# Reading a minibinder's interface with Clostridium YjcQ

The target is the YjcQ protein from Clostridium, or possibly one domain of it: MNKKELILNILEGLYENSKLLRSGELGIAEELWNEVVAIALQGELIFGAPASRDEYGKVKVDCYKQYIISIKGIEYLEHNKQQ

The starting design is a minibinder of 69 residues: SLEKVIKYMRFLMRMAKIFSKDESEEDKEEGKQMLRKLGQELKAHKKKEGIIVTDDEIDKFIDYLFENN

Structure prediction before any mutation:
């Protein structure tokens, strides 16, 4: 699953179920999950706690904070979702 | 479409319910501010369609969502 598909799954989870899907639910490594959620935050597809970097420069997203899909995120999801 | 509007309203009500149940007042306020950020995004979106949504209308709607969860 490429990063675009991962972003779309994350957006759908937030919009349909108010759930931030985790790395285990997506079948990916935690590092890739952090990167994908941070991309969605930077692109303003979702709102919530900003991503940070650890002492090794790796991107970290706090999975225990609340996140909400934006209108831009809903439009992106609807535009890119196959029916 | 009406179906999309109803879905979006259900989403907003669900988020208000989740945020209103946060244990700390700080976390509740963070949730409320996220809904206000969505409100500003909606205001900008509607302006492109020629529809004016005021900040007062947004604030009253958010208060309504928190009062009715």
């Amino acid at each position: 699953m490429n990063k675009k598909e991962l972003i779309l799954n994350i957006l759908e989870g937030l919009y349909e179920n108010s759930k931030l899907l985790r790395s285990g639910e997506l079948g990916i490594a935690e590092e890739l999950w952090n990167e994908v959620v941070a991309i969605a935050l930077q692109g303003e597809l979702i709102f919530g706690a900003p991503a940070s970097r650890d002492e090794y420069g790796k991107v970290k997203v706090d999975c225990y904070k609340q996140y909400i899909i934006s209108i831009k995120g809903i439009e992106y999801l609807e535009h890119n979702k196959q029916q | 479409s009406l179906e999309k509007v109803i879905k979006y309203m259900r989403f907003l009500m669900r988020m208000a319910k989740i945020f209103s149940k946060d244990e700390s007042e700080e976390d509740k306020e963070e949730g409320k501010q996220m809904l206000r950020k969505l409100g500003q995004e909606l205001k900008a979106h509607k302006k492109k369609e020629g529809i004016i949504v005021t900040d007062d209308e947004i604030d009253k709607f958010i208060d309504y969502l928190f009062e009715n969860n």

The site combines target loop residues, including F47 and the stretch from K65 to S70, with helical residues such as Y15, I71, I74, E75 and E78. The binder's first helix lays F11 against target Y15, I68 and I69, while its second sets M34, L38 and E41 along the loops. All structures and binding outcomes here are computed, not measured. Each step modifies the best design so far and is compared with it.

## The first helix and the target's loops

Should the F19P variant bind worse than the starting design? Yes, it is predicted to bind far worse. Binder F19, in the first helix, rests against target Q66, but with proline there the binder has no reliable placement. Proline lacks the backbone hydrogen that helices use for bonding, so it may distort this segment. The replacement is dropped.

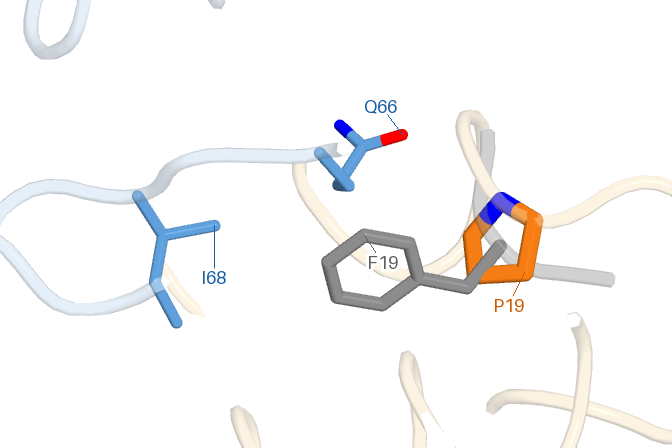
Binder F19P near target Q66 and I68, with the old side chain in gray, the new one in orange and target residues in blue. Here and below, any dashes link polar atoms that lie close in one sampled model; the text follows the consensus of the predictions, so the two can differ.

What happens to binding in the F19K variant? It is predicted to go up, making this the best design so far. The lysine hydrogen-bonds to target Q66, a polar side chain that phenylalanine only leans on. Elsewhere, binder K7 trades its salt bridge with target E16 for one with E78 and leaves the like-charged target K81, while binder Y8 gains a hydrogen bond to target E75. The benefit may owe something to these wider shifts.

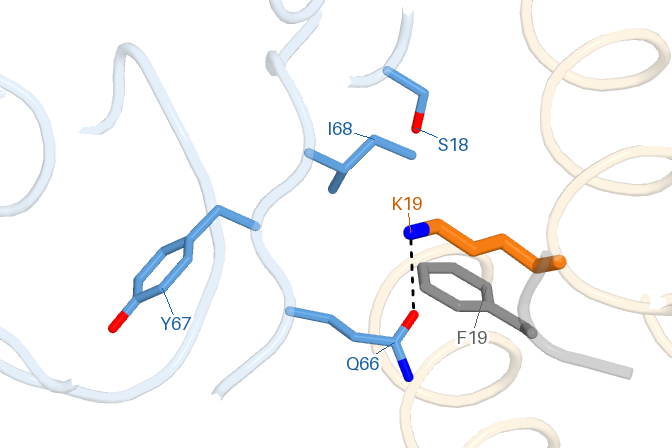
Binder F19K beside target S18, Q66, Y67 and I68.

Were the binder to carry R14Y+K19Q+D27L, how would it fare? Far worse than the best design so far, by prediction. Beforehand, binder R14 hydrogen-bonds to the backbone of target Y15 and E16, and both binder K19 and the backbone of second-helix D27 bond to target Q66. The variant settles into no dependable arrangement. Losing polar anchors is a plausible cause, but this step cannot separate the replacements, and none is kept.

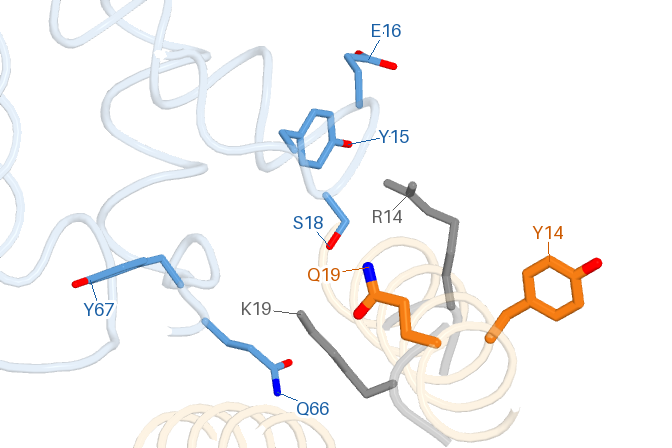
Binder K19Q and R14Y, laid onto the earlier design's pose, with target Y15, E16, S18, Q66 and Y67.

Should I18Q bind worse than the best design so far? Yes, the computed binding is far worse, so isoleucine stays. Binder I18 sits against target S18 from the first helix, and with glutamine the binding geometry becomes uncertain. A compact, nonpolar side chain may fit here better than a flexible amide, although so modest a contact hardly explains the size of the loss.

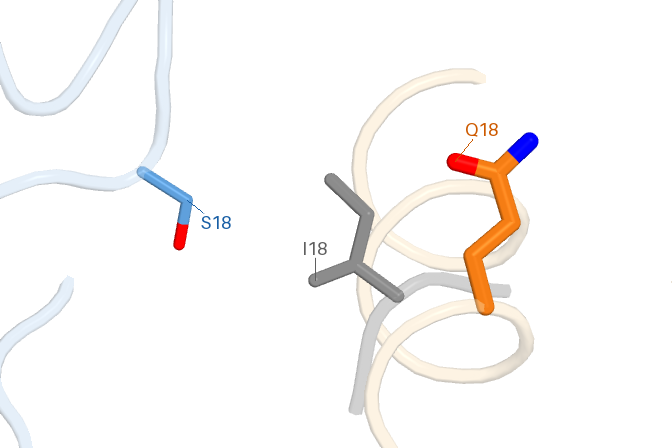
Binder I18Q, laid onto the earlier design's pose, next to target S18.

What does R14I do to binding? Predicted binding falls steeply, and the replacement is rejected. Binder R14 reaches the backbone of target Y15 and E16, whereas the isoleucine variant cannot be placed with confidence. Isoleucine has neither arginine's length nor its hydrogen-bond donors. Together with the earlier variant containing R14Y, this suggests that arginine's reach to the target backbone helps position the first helix.

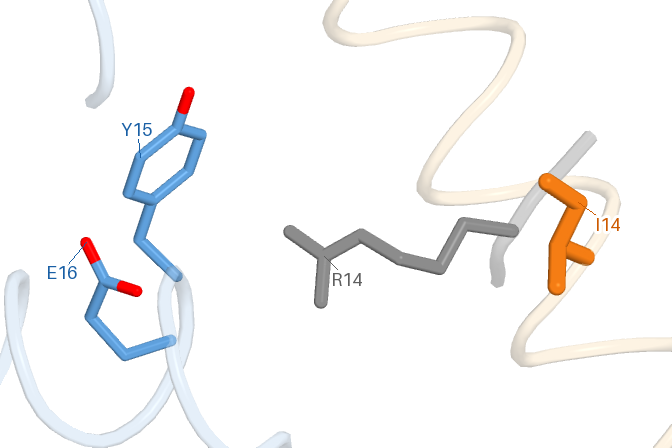
Binder R14I, laid onto the earlier design's pose, with target Y15 and E16.

How would the binder fare with F11Y? It is expected to bind better, and it becomes the best design so far. The ring keeps its place among target Y15, I69 and I74, and the tyrosine adds a hydrogen bond to the backbone of I69. Loops often leave backbone groups free to bond, which probably suits the added hydroxyl. Binder E30 also moves from target Q66 contacts toward a salt bridge with target K65.

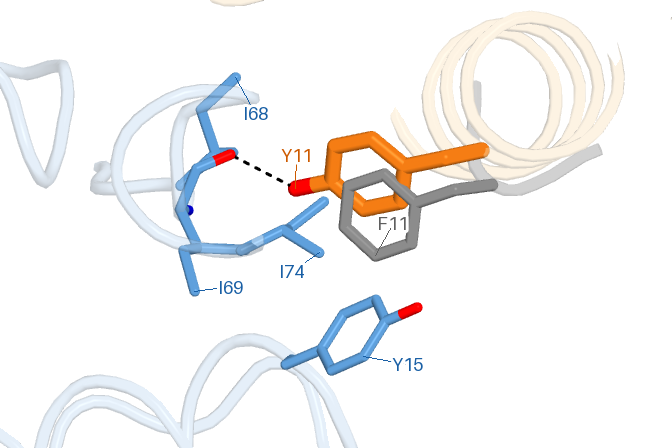
Binder F11Y among target Y15, I68, I69 and I74.

## Both helices across the site

Should V5I+K19F+H45A weaken binding? No, it is predicted to bind about as well as the best design so far, which stays unchanged. Binder position 5 has no lasting target contact either way. Phenylalanine at 19 swaps the hydrogen bond to target Q66 for packing against Q66 and I68, and alanine at 45 gives up the second helix's histidine contact with target I71. Lysine's earlier advantage may depend on context or be offset by the other replacements.

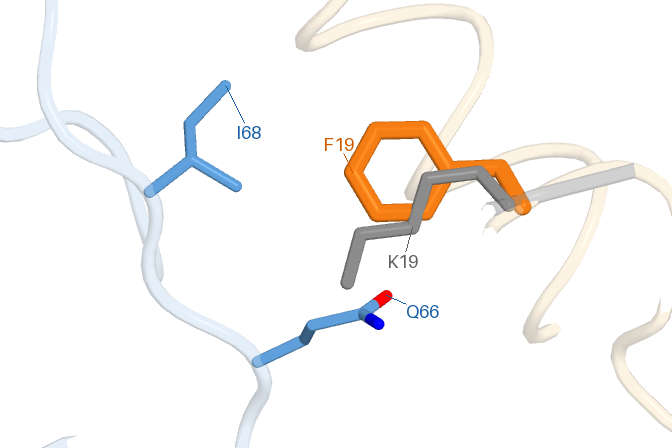
Binder K19F beside target Q66 and I68.

What happens to binding with Y11F+K37L+Q40M? It drops sharply in the prediction, and the set is discarded. Without its hydroxyl, binder residue 11 loses the bond to the target I69 backbone, and it also leaves target I74. On the binder's second helix, residue 37 still meets target F47, and residue 40 remains out of steady contact. The loss fits the earlier benefit of tyrosine, but cannot be assigned to Y11F alone.

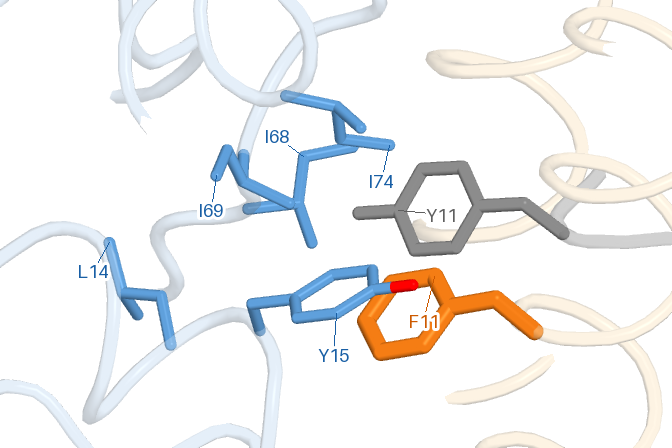
Binder Y11F among target L14, Y15, I68, I69 and I74.

Were the binder to carry I6A+M34L+F66M, how would it compare? It is predicted to bind better, and all three replacements enter the best design so far. Binder L34 touches target F47, Q66 and I68, just as methionine does, while binder positions 6 and 66, in the first and third helices, make no steady target contact. Binder E30 leaves target K65 and regains the Q66 backbone. The less flexible leucine may sit more firmly, or the binder's own packing may change; this step does not tell them apart.

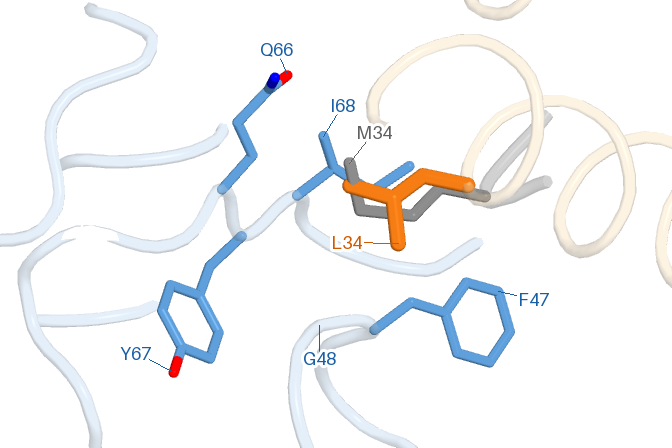
Binder M34L with target F47, G48, Q66, Y67 and I68.

## The second helix and the loop surface

Should D27T+L38R+H45I bind worse than the best design so far? Yes, far worse by prediction, and it is set aside. Binder T27 preserves the backbone bond to target Q66, and binder I45 still meets target I71. Binder R38, however, abandons leucine's seat on target F47, I68 and S70, touching I71 and bonding to the I69 backbone, while binder Y11 loses its own bond to that residue. A charge intruding on a largely nonpolar patch is a likely explanation, though L38R is not isolated.

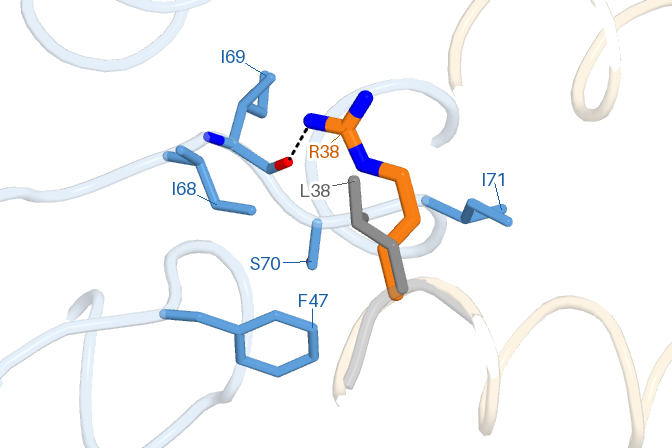
Binder L38R with target F47, I68, I69, S70 and I71.

What becomes of binding with Q40M alone? It is expected to stay put, so the replacement is not adopted. Neither side chain at binder position 40 engages the target consistently, although nearby binder L38 shifts from target F47 toward I71. This makes Q40M a less likely cause of the loss seen with Y11F+K37L+Q40M.

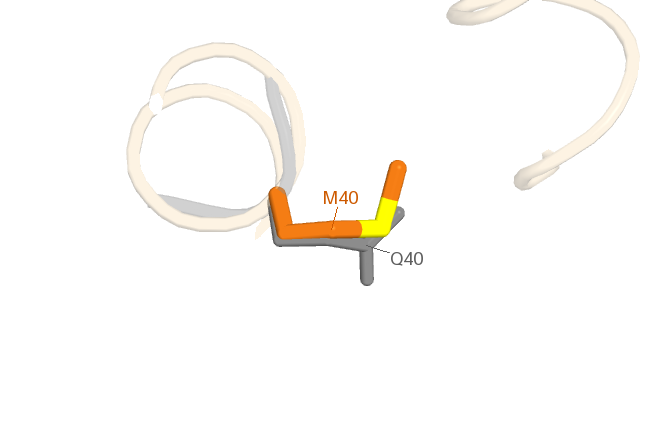
Binder Q40M, with no target residue close enough to be drawn.

How would a binder carrying L34S fare? Its modelled binding is worse than that of the best design so far, so leucine remains. Binder L34 spans target F47, Q66 and I68, but serine reaches only I68. Backbone hydrogen bonds linking binder D27 and E30 to target Q66 disappear too. A small polar side chain probably covers too little of a surface that both leucine and methionine can fill.

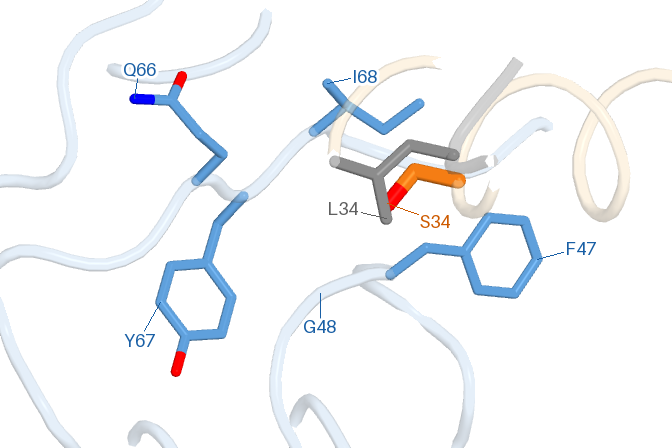
Binder L34S with target F47, G48, Q66, Y67 and I68.

Should L38I lower affinity? No, predicted affinity is about the same, and the design keeps leucine. Isoleucine at binder position 38 retains the contacts with target F47, I68 and S70 and extends to I71. Similar size and nonpolar character seem to be enough here, and the added contact brings no evident gain.

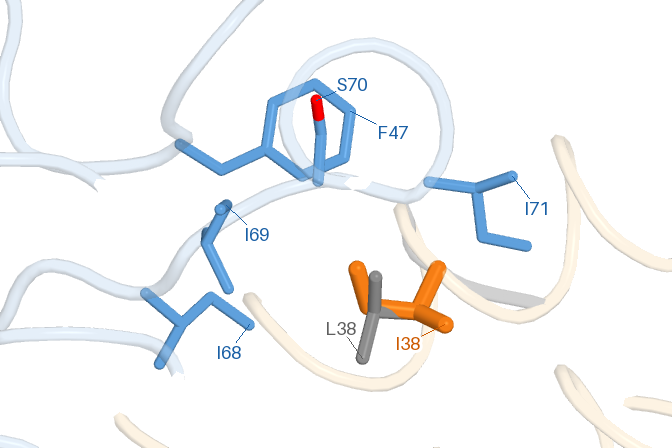
Binder L38I with target F47, I68, I69, S70 and I71.

## Charged side chains around the interface

What happens to binding in the E30D variant? It is predicted to hold steady, and the replacement is not carried forward. Binder E30, on the second helix, lies against target Q66 and hydrogen-bonds to its side chain and backbone. The shorter aspartate only grazes it. Those bonds may contribute little overall, perhaps because water can satisfy the same groups.

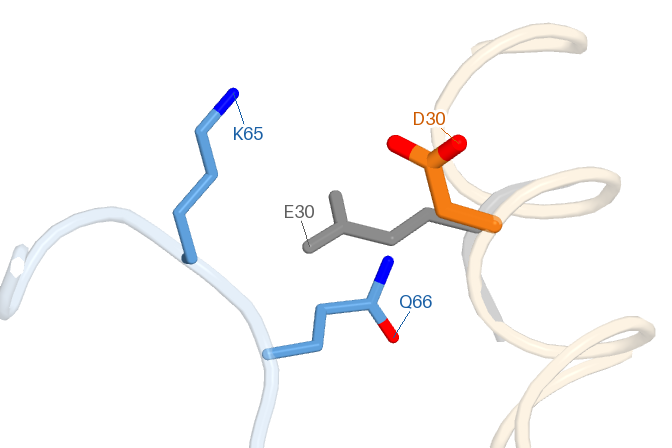
Binder E30D near target K65 and Q66.

Were the binder to carry K4H, how would it do? It is expected to be on par with the best design so far, which retains lysine. Binder K4, near the start of the first helix, forms a salt bridge with target E78, while histidine finds no regular partner. Salt bridges made by flexible side chains often add little, as may be the case here.

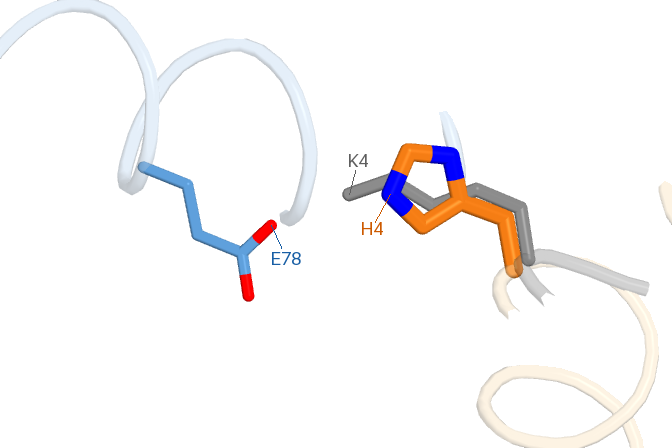
Binder K4H near target E78.

Should K7E bind worse than the best design so far? No, computed binding is about the same, and the design is left as it is. Binder K7, one helical turn along from K4, also pairs with target E78. Glutamate turns that attraction into a meeting of like charges. The side chains may have room to avoid each other, but the contacts alone do not explain the tolerance.

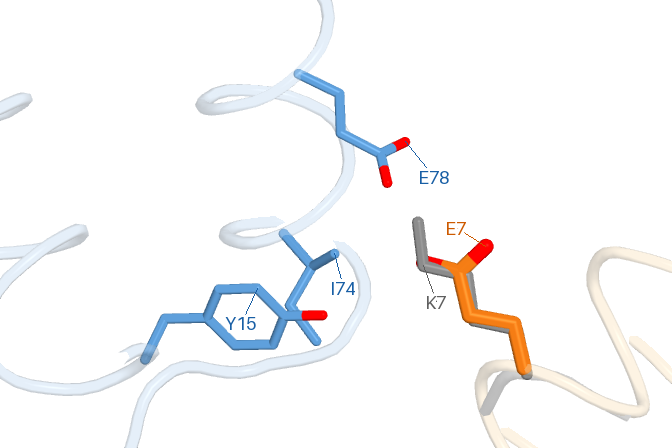
Binder K7E near target Y15, I74 and E78.

What does K7D do to binding? Predicted binding stays level, so lysine is kept. Aspartate at binder position 7 loses the salt bridge to target E78 and makes no stable contact in its place. With both acidic replacements tolerated, the positive charge here appears dispensable.

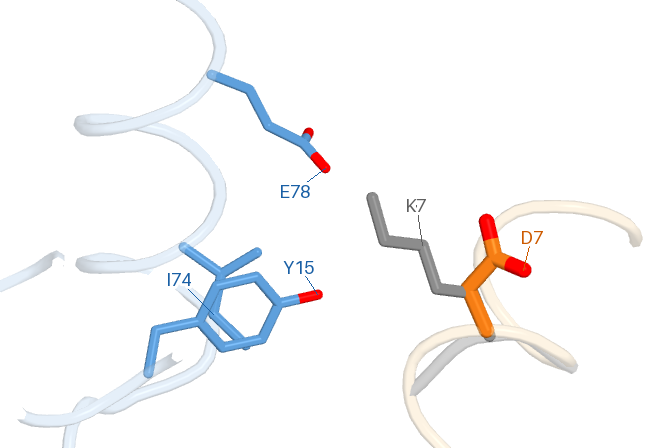
Binder K7D near target Y15, I74 and E78.

How would the binder fare with K37P? It is predicted to match the best design so far, without displacing it. Proline at binder position 37 touches target F47, as lysine does. Binder L34 gains contact with target G48 and Y67, and binder L38 moves from target F47 to I71. Proline usually strains a helix, so this local repacking may offset a cost.

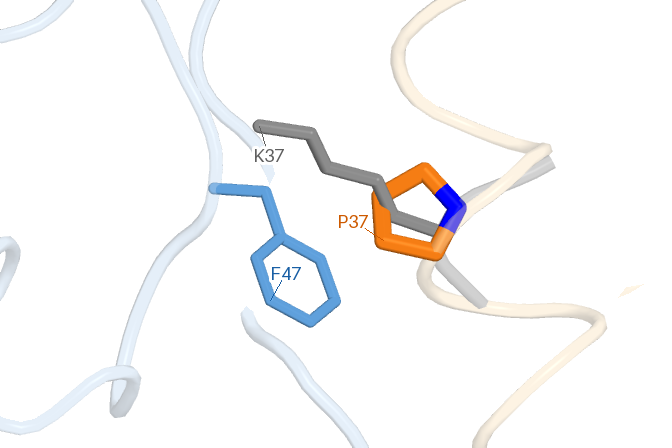
Binder K37P beside target F47.

## The interface as a whole

The best design overall carries I6A+F11Y+F19K+M34L+F66M and is predicted to bind far better than the start: SLEKVAKYMRYLMRMAKIKSKDESEEDKEEGKQLLRKLGQELKAHKKKEGIIVTDDEIDKFIDYLMENN

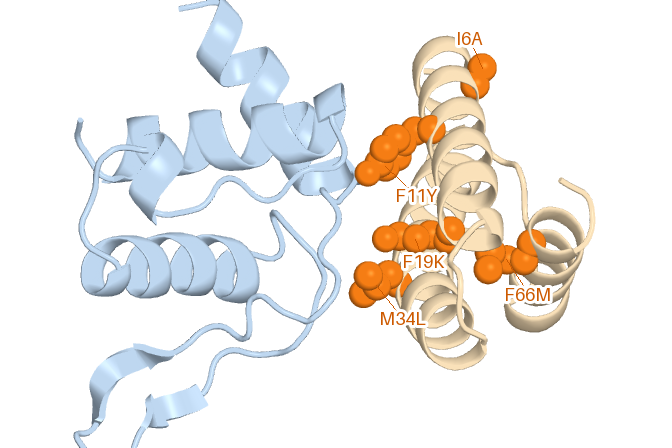
The whole final complex, with the target in pale blue, the binder in pale orange and side chains that differ from the start as orange spheres.

What does this target want from a binder? The predictions favor nonpolar packing joined to hydrogen bonds with the target backbone. On the binder's first helix, that means tyrosine at 11 to sit among target Y15, I69 and I74 and bond to I69, arginine at 14 to reach the target Y15 backbone, and isoleucine rather than glutamine at 18. Lysine at binder 19 suits target Q66, though phenylalanine does as well in one combination.

On the second helix, the predictions favor substantial nonpolar side chains over target F47 and I68: leucine at binder 34, and leucine or isoleucine at 38. Binder E41 bonds to the backbone of target I71 and K72, but no step tests it. Binder positions 4, 7, 30, 37 and 40 tolerate the single replacements tried. The predictions argue against proline at binder 19, giving up arginine at 14, a small polar residue at 34 and, less certainly, arginine at 38.